Antibody recognition of N-alpha-acetyltransferase 60

Target, N-alpha-acetyltransferase 60: MQIVKADIKDYPAVREFYYALTDEMEQAEFTPGWIRDIYPTQEYLKESIRKGELYIGRCGEEIAACMVVNHDYNEAYRQVKWSVEVEDSEVLMIHTLGVRRKFSGRGLAKQLVQEVIDMAENSGIRAIRLDVLKGNLPAEKVYLKMGFRYVDTLPMYYEDTGITDYKAFERLI

Starting antibody Fv, heavy and light chains, each numbered sequentially: VH: EVQLEQSGAELMKPGASVKISCKATGYYFRYHAMEWIKQRPGHSLEWIGEIYIRTGRVYYNEKVKGKVTFTADASSNTAYMQLSSLTSEDSAVYYCARGYSAEAYWGQGTTLTVSS VL: DIELTQSPATLSVTPGDSVSLSCRASQSVFDSLHWYQQKSHESPRLLIKYAKTLLSGIPSRFSGSGSGTDFTLSINSVETEDFGVYFCQQDLLLPYTFGGGTKLDIK

Modelled complex:
């Protein structure tokens, strides 16, 4: 899988990727809670691309996986007892990481996470942090295998899930 | 049942300022852009710019830079457009709209008349 | 800026006629071209998104085609309720832009 930063010309394909992904989640046993046009929205995707924060994983000409990587975090993160105190610019956050069902079972989620680890090691980043909807065991397993540790479970507010329990994870660099 | 309700018509003098509101209901306001569009009588639609609600990031069409200011209040689900230093060329109907590429929803329009 | 050129500027037809309205972009917008209808004293109404996708509640006599730079809105068997102005709009590249419009008049 080739992992590249999206350009605005990729927006149509990225849009359809997340539409297909959210449709697949309606039948999935485990879900991050995403809802078509509520999260991620089309505006969120375009803004993420314009800011250079959206990454696509291609298998051939088809987008197999996507994620958003930035320094943006839920306000509830301020209440988490992280293992290191760092400046916001020293932390990378992973958002909207998804793999299409037709490409599942190939380790593509781990390849995306490894790309973020590699980015962090080359840029003065001291930690990678993320949250996972409580009960999304497949996502937890991926992050634990990639060297993340569980930090805390707490309520977080998101537009699609409301106030709901999320698990916070951290990987030191 | 997305709805965008705009503030009422305005009659203003040249040199004044005006603030037009757009109250959103029926969707998750923070995760969308609010678009602003101008239409002078007998003219096409002119995109003024947008505000991305979650971050407050704005983009102004170069043609209106320095004329307009966008703001939003997420607690009241309301977007605002302020026009300053009004001239007769600012007389138009102004629309707010949510996202063109999704299920585009438009406000009813606010008529601004600048009379000297 | 991406310029959208619509033609013809005005089109007069009899109910039952079929028509095609053109929109040409100054550079590729891929499929990020949308069609709106505006009736007198009303807000624009989205008919077709992404060049070809008809919105829910829009009559099937409306259809869209094209990609890249050349786009067409077709109305098969025009009805009296279809008169008004039709705009194309792109939302791929900032600033977003509208075409000049095609006025559809009923004879």
């Amino acid at each position: 899988m080739q992992i590249v930063k999206a350009d605005i010309k990729d927006y149509p394909a990225v849009r359809e990727f997340y539409y297909a992904l959210t449709d697949e989640m309606e039948q999935a046993e485990f879900t991050p809670g995403w809802i078509r046009d509520i999260y991620p929205t089309q505006e969120y995707l375009k803004e993420s691309i314009r800011k250079g924060e959206l990454y696509i994983g291609r298998c051939g000409e088809e987008i197999a996986a996507c994620m958003v990587v930035n320094h943006d975090y839920n306000e509830a993160y301020r209440q988490v007892k992280w293992s290191v105190e760092v400046e916001d610019s020293e932390v990378l956050m992973i958002h909207t990481l998804g793999v299409r069902r037709k490409f599942s079972g190939r380790g593509l989620a781990k390849q995306l996470v490894q790309e973020v680890i590699d980015m962090a090691e080359n840029s003065g980043i001291r930690a990678i942090r993320l949250d996972v909807l409580k009960g999304n065991l497949p996502a937890e397993k991926v992050y634990l295998k990639m060297g993340f540790r569980y930090v805390d479970t707490l309520p977080m507010y998101y537009e699609d899930t409301g106030i709901t329990d999320y698990k916070a994870f951290e990987r030191l660099i | 049942e997305v709805q965008l309700e705009q503030s009422g018509a305005e009659l203003m003098k040249p040199g004044a300022s005006v603030k037009i509101s757009c109250k959103a209901t029926g969707y998750y306001f923070r995760y969308h852009a609010m678009e602003w569009i101008k239409q002078r009588p007998g003219h096409s639609l002119e995109w003024i710019g947008e505000i991305y609600i979650r971050t407050g990031r704005v983009y102004y069409n170069e043609k209106v830079k320095g004329k307009v200011t966008f703001t939003a209040d997420a607690s009241s689900n309301t977007a605002y457009m302020q026009l300053s230093s009004l001239t007769s060329e600012d007389s138009a109907v102004y629309y707010c709209a949510r996202g063109y590429s999704a299920e585009a929803y438009w406000g009813q329009g606010t008529t601004l008349t600048v009379s000297s | 800026d991406i310029e959208l050129t619509q033609s013809p500027a005005t089109l007069s037809v009899t109910p039952g006629d079929s028509v095609s309205l053109s929109c040409r972009a100054s550079q590729s917008v891929f499929d990020s071209l949308h069609w709106y209808q505006q009736k007198s004293h009303e807000s624009p109404r989205l008919l077709i998104k992404y060049a070809k996708t008809l919105l829910s509640g829009i009559p099937s006599r409306f259809s869209g085609s094209g990609s890249g730079t050349d786009f067409t809105l077709s109305i098969n068997s025009v009805e009296t309720e279809d008169f008004g102005v039709y705009f194309c709009q792109q939302d791929l590249l900032l600033p977003y832009t509208f075409g000049g419009g095609t006025k559809l008049d009923i004879k």

Every structure and every outcome described here is a computed prediction of binding; none comes from an assay.

1. The first candidate changes heavy tyrosine 52 to leucine. Tyr52 lies in CDR-H2, where its ring rests against target Glu43, Tyr44 and Glu47. The candidate is predicted to bind much more loosely than the starting design, which remains the running best. No reliable placement emerges for Leu52, so its contacts cannot be read. Leucine is greasy but lacks the aromatic ring and hydroxyl, which probably suit this mixed patch of tyrosine and acids better.

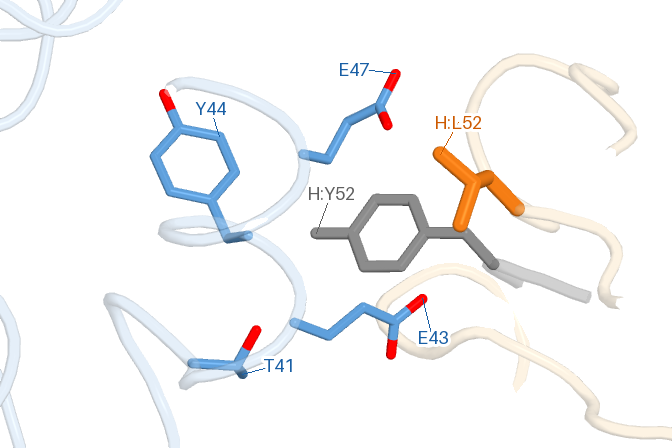
Heavy tyrosine 52 to leucine, with the old side chain in gray, the new one in orange, and target Thr41, Glu43, Tyr44 and Glu47 in blue. The close-ups each come from a single predicted structure, whose polar contacts are dashed; some don't hold up in repeat predictions, and the text doesn't count them.

2. The next substitution is heavy tyrosine 28 to asparagine, in CDR-H1. Tyr28 packs against target Ile38 and Glu159, and its side chain hydrogen-bonds to the backbone of Glu159. The asparagine candidate is predicted to engage the target far less strongly than the running best, which stays unchanged. The model cannot place Asn28 dependably. A likely reason is that the short, polar side chain offers little to cover Ile38.

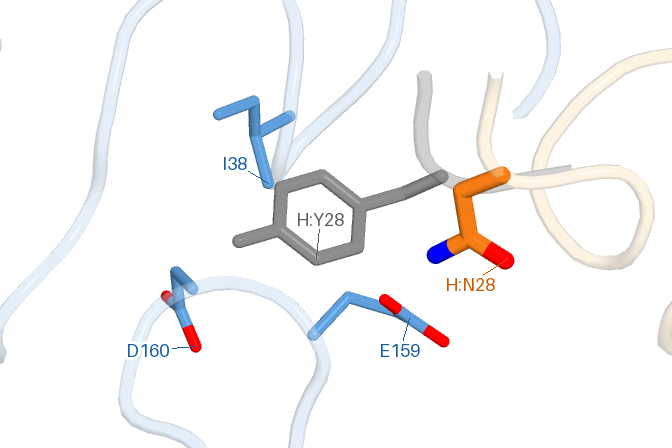
Heavy tyrosine 28 to asparagine, near target Ile38, Glu159 and Asp160.

3. Two substitutions come together: heavy arginine 54 to isoleucine in CDR-H2, and light leucine 94 to lysine in CDR-L3. Arg54 forms a salt bridge with target Asp72, while Leu94 packs on target Arg50. On the target, the pair is a probable and large impairment, and the running best stands. Neither new residue has a dependable position. Isoleucine cannot pair with an acid, and lysine brings positive charge toward Arg50; either could contribute, and the trial does not separate them.

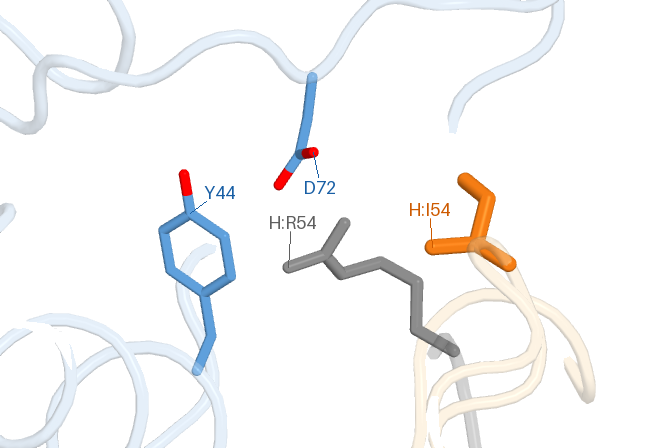
Heavy arginine 54 to isoleucine, near target Tyr44 and Asp72.

4. This candidate carries heavy tyrosine 31 to methionine and heavy tyrosine 52 to histidine. Tyr31, in CDR-H1, packs on target Tyr39 and Glu159, and its backbone hydrogen-bonds to Thr41. Tyr52 makes the contacts described in the first trial. The predicted effect on binding is strongly detrimental, so the running best is kept. Both new side chains lack a trustworthy pose. Losing two tyrosines at once probably costs aromatic contact surface, though the share of each is unknown.

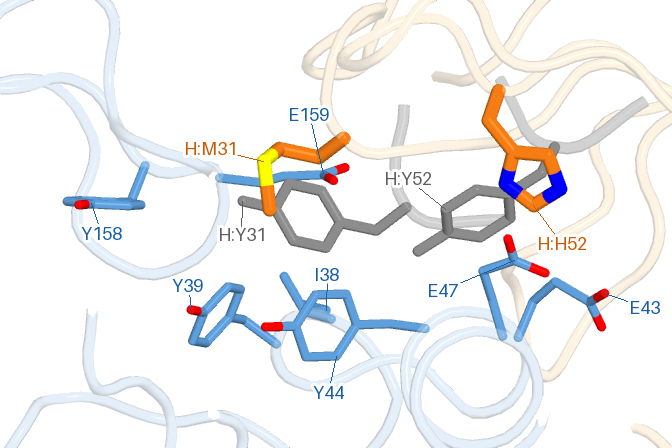
Heavy tyrosine 31 to methionine and heavy tyrosine 52 to histidine, near target Ile38, Tyr39, Glu43, Tyr44, Glu47, Tyr158 and Glu159.

5. Three substitutions are combined: heavy arginine 54 to asparagine, heavy arginine 57 to lysine, and light serine 32 to glycine. Arg54 pairs with target Asp72. Arg57, also in CDR-H2, packs on and forms a salt bridge with target Glu47, close to the like-charged Arg50. Ser32, in CDR-L1, only grazes target Tyr11. With these changes the binder is predicted to bind the target far less readily, and the running best is retained. The new contacts cannot be resolved. Lysine keeps the charge at 57, whereas asparagine gives it up at 54, so the lost charge is one plausible cause among three changes.

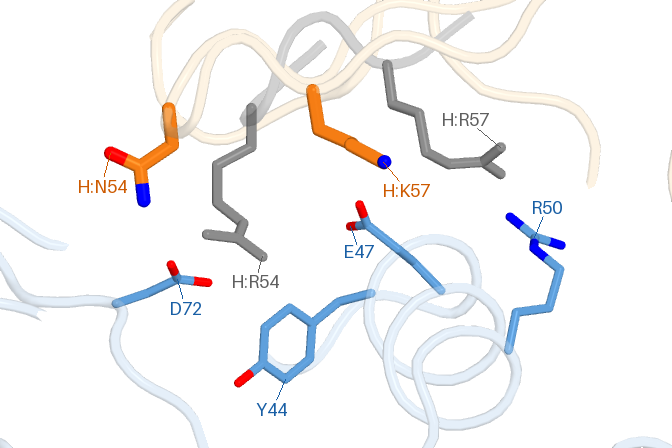
Heavy arginine 57 to lysine and heavy arginine 54 to asparagine, near target Tyr44, Glu47, Arg50 and Asp72.

6. Here heavy alanine 33 becomes tyrosine, in CDR-H1, and light phenylalanine 30 becomes glutamate, in CDR-L1. Ala33 has only slight contact with target Glu43; Phe30 packs on target Lys9 and Pro12. The candidate is predicted to bind more tightly than the running best and replaces it. Tyr33 now packs on Glu43 and Glu47, while Glu30 keeps only Pro12. The larger aromatic surface at heavy 33 may help, but the two changes arrive together and cannot be credited separately.

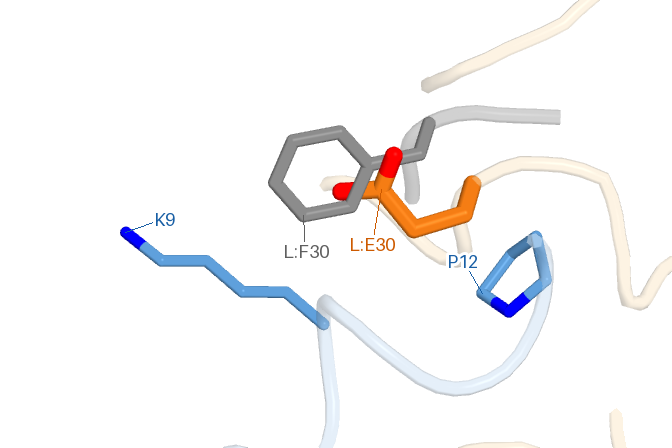
Light phenylalanine 30 to glutamate, near target Lys9 and Pro12.

7. Three CDR-H1 substitutions follow: heavy tyrosine 28 to isoleucine, heavy tyrosine 31 to serine, and heavy histidine 32 to tyrosine. In the running best, Tyr28 packs on target Tyr157 and Glu159, Tyr31 on Tyr157, and His32 packs on and hydrogen-bonds to Glu159. The new candidate is predicted to engage the target more strongly and becomes the running best. The binder shifts on the surface. Ile28 keeps Glu159, Ser31 makes only light contact, and Tyr32 packs on Glu43 and hydrogen-bonds to the backbone of Asp37. Heavy Tyr33 gains hydrogen bonds to Glu47 and Arg50, and heavy Glu50 regains a salt bridge with Arg50. That better charge pairing may explain the gain, which belongs to the three changes jointly.

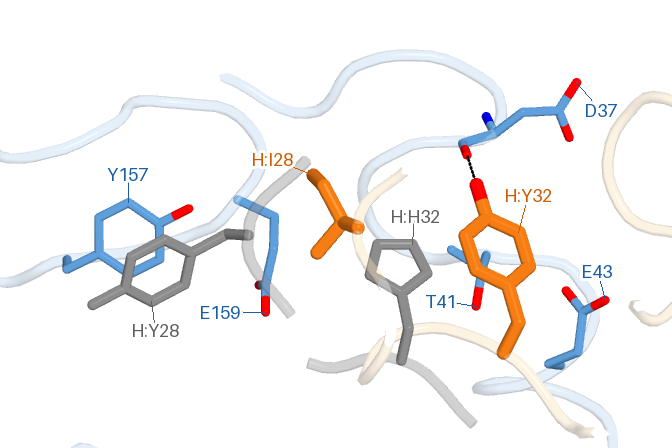
Heavy histidine 32 to tyrosine and heavy tyrosine 28 to isoleucine, near target Asp37, Thr41, Glu43, Tyr157 and Glu159.

8. A single substitution takes heavy tyrosine 32 to lysine. Tyr32 has the contacts with target Asp37 and Glu43 just described. On the target, this is a predicted impairment, and a large one; the running best is unchanged. Lys32 has no settled position. Lysine might be expected to suit nearby acids, so positive charge alone apparently does not replace the aromatic ring here.

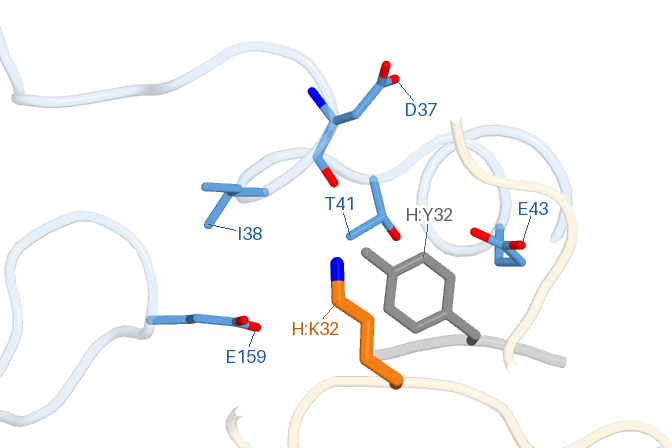
Heavy tyrosine 32 to lysine, near target Asp37, Ile38, Thr41, Glu43 and Glu159.

9. Heavy tyrosine 59 to histidine, in CDR-H2, is paired with light leucine 92 to phenylalanine, in CDR-L3. Tyr59 packs on target Glu47 and Arg50 and hydrogen-bonds to Glu47; Leu92 packs on target Ile8. The predicted effect on binding is severely unfavorable, and the running best carries on. Neither replacement can be located with confidence. Phenylalanine is bulkier than leucine and may crowd its site, but the change at heavy 59 could matter as much.

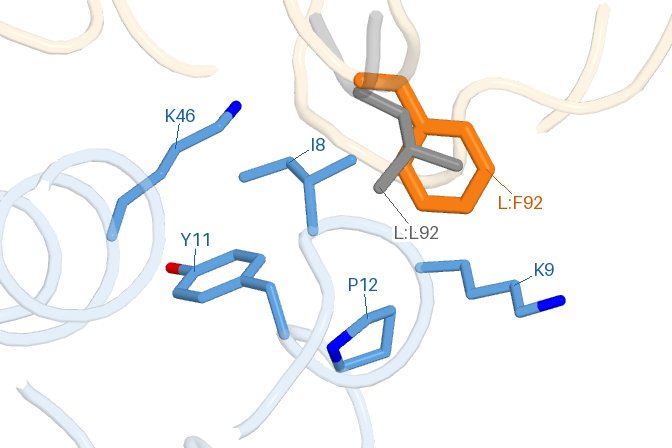
Light leucine 92 to phenylalanine, near target Ile8, Lys9, Tyr11, Pro12 and Lys46.

10. Light glutamate 30 is changed to glycine, alone. Glu30 packs on target Pro12. The binder is now predicted to bind the target more readily, and this candidate becomes the running best. Gly30 makes no lasting contact, and light Leu92 also loses its packing on Ile8. The listed contacts therefore do not explain the gain; they suggest only that this position need not touch the target.

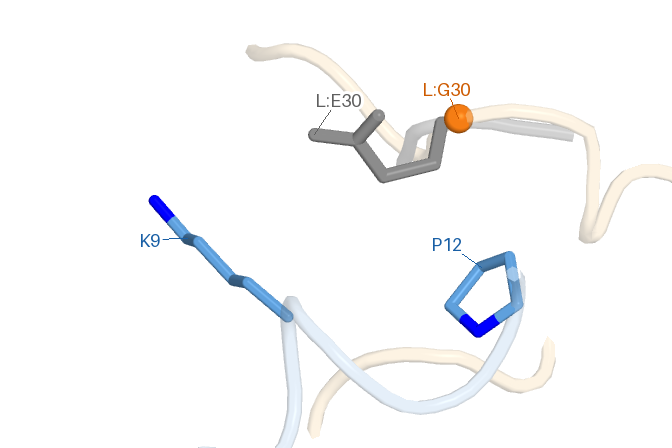
Light glutamate 30 to glycine, near target Lys9 and Pro12.

11. Heavy serine 31 to glutamine is joined by heavy tyrosine 59 to lysine. Ser31 lightly touches target Thr41, Glu43 and Glu159, and Tyr59 holds Glu47 and Arg50 as before. The candidate is predicted to bind more loosely than the running best, which stays in place. The binder adopts a different pose: Gln31 packs on Tyr157 and forms a backbone-to-backbone hydrogen bond with Ile163, while Lys59 has no stable contact. Lysine's positive charge probably sits poorly near Arg50, though the glutamine may also contribute.

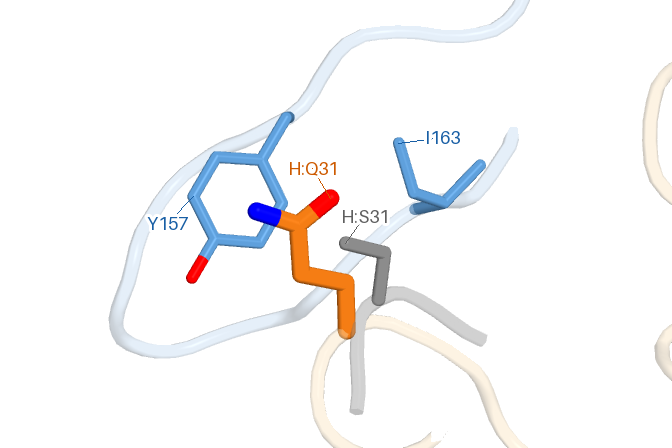
Heavy serine 31 to glutamine, near target Tyr157 and Ile163, with the old binder laid onto the new pose.

12. Heavy alanine 102 to asparagine, in CDR-H3, is combined with light serine 32 to valine. Ala102 lightly touches target Asp37, and Ser32 lightly touches Tyr11 and Pro12. This candidate is predicted to engage the target more strongly than the running best and takes its place. Asn102 packs on Asp37 and hydrogen-bonds to Gln42; Val32 packs on Tyr11. A polar group facing polar residues and a greasy one facing an aromatic ring are both sensible matches, but their effects are not separated.

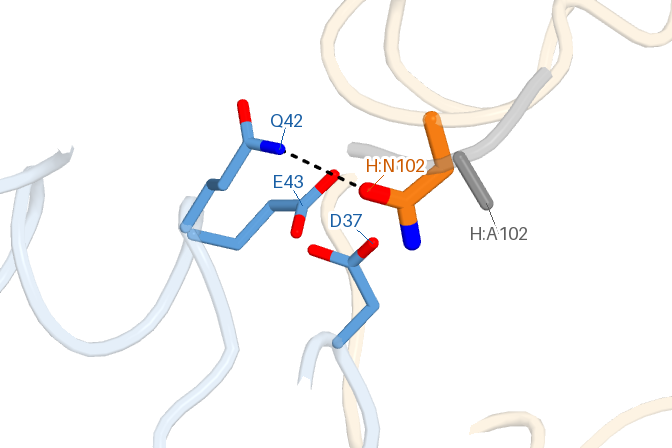
Heavy alanine 102 to asparagine, near target Asp37, Gln42 and Glu43.

13. Heavy serine 101 to tyrosine, in CDR-H3, comes with light aspartate 91 to methionine, in CDR-L3. Ser101 packs on target Gln42, hydrogen-bonds to it through its backbone, and hydrogen-bonds to Glu43. Asp91 forms a salt bridge and a backbone hydrogen bond with target Lys46. On the target, the pair is a probable, marked impairment, and the running best holds. The new side chains have no dependable placement. Methionine cannot replace aspartate's charge, and tyrosine is much larger than serine; either may be responsible.

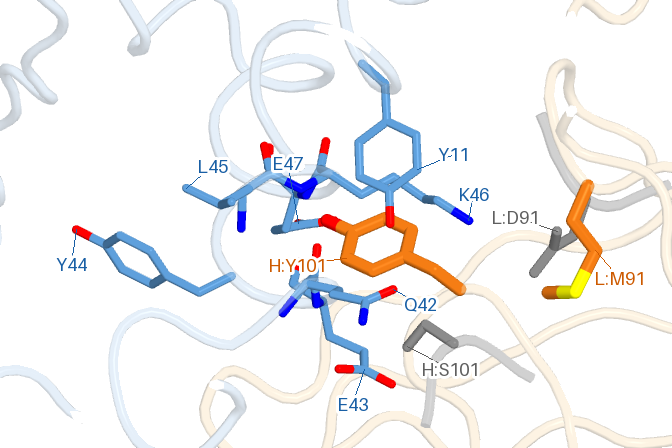
Heavy serine 101 to tyrosine and light aspartate 91 to methionine, near target Tyr11, Gln42, Glu43, Tyr44, Leu45, Lys46 and Glu47, with the variant laid onto the earlier design's pose.

14. The last candidate combines heavy serine 31 to arginine, heavy tyrosine 33 to glycine, and light tyrosine 96 to tryptophan. Ser31 makes light contacts, Tyr33 packs on target Glu43 and Glu47 and hydrogen-bonds to Glu47 and Arg50, and light Tyr96, in CDR-L3, hydrogen-bonds to Arg50. The predicted effect on binding is strongly detrimental, and the running best is kept. Arg31 does gain packing on Ile38, Thr41 and Glu159 and a hydrogen bond to the backbone of Glu159. Gly33, however, only grazes Glu43, and Trp96 has no stable contact. The new arginine contacts probably do not repay what the two tyrosines lose.

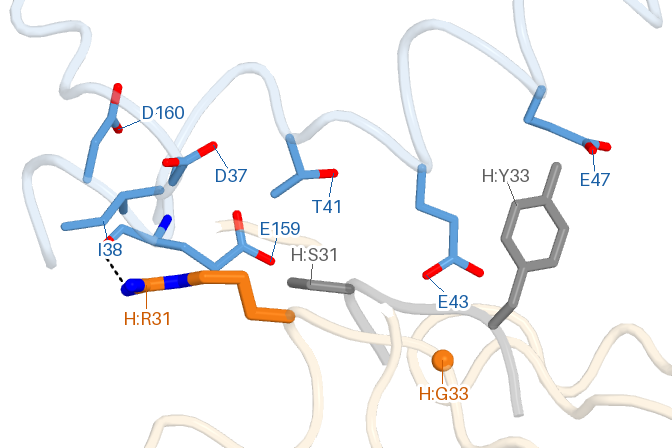
Heavy serine 31 to arginine and heavy tyrosine 33 to glycine, near target Asp37, Ile38, Thr41, Glu43, Glu47, Glu159 and Asp160.

The overall best is the candidate from trial 12, predicted to bind far more strongly than the starting design: VH: EVQLEQSGAELMKPGASVKISCKATGYIFRSYYMEWIKQRPGHSLEWIGEIYIRTGRVYYNEKVKGKVTFTADASSNTAYMQLSSLTSEDSAVYYCARGYSNEAYWGQGTTLTVSS VL: DIELTQSPATLSVTPGDSVSLSCRASQSVGDVLHWYQQKSHESPRLLIKYAKTLLSGIPSRFSGSGSGTDFTLSINSVETEDFGVYFCQQDLLLPYTFGGGTKLDIK

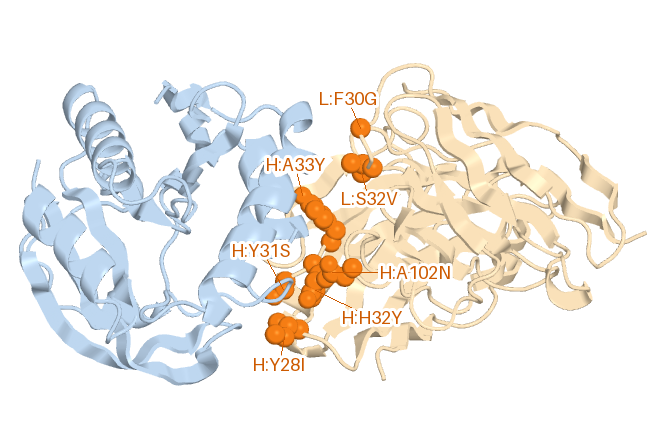
The whole final complex, with the target in pale blue, the binder in pale orange, and the side chains that differ from the start as orange spheres.

What this target wants from a binder

The predictions favor a heavy chain that lays tyrosines over the target's Glu43, Glu47 and Arg50. At heavy 32, tyrosine is clearly preferred to lysine; at heavy 52, leucine alone is costly. Tyrosine also looks best at heavy 33 and 59, though the evidence there comes from combined changes. Around these rings, charges should be matched: heavy Glu50 with Arg50, heavy Arg57 with Glu47, heavy Arg54 with Glu159 in the final pose, light Asp31 with Arg15, and light Asp91 with Lys46. The pairings of heavy Glu50 and light Asp31 are seen but never tested by substitution.

Heavy 28 accepts isoleucine in the company of other changes, whereas asparagine alone fares badly in the starting design. Heavy 31 appears to suit a small serine, since candidates with larger residues there fare worse, always alongside other changes. In CDR-H3, small serine 101 and polar asparagine 102 fit beside Gln42. On the light chain, glycine at 30 is favored over glutamate, valine at 32 and leucine at 92 offer modest greasy contact with Tyr11 and Ile8, and Tyr96 reaches Arg50. What to avoid, on these predictions, is trading the central tyrosines for other side chains, giving up charges that have partners, or bringing positive charge toward Arg50 without an acid to balance it.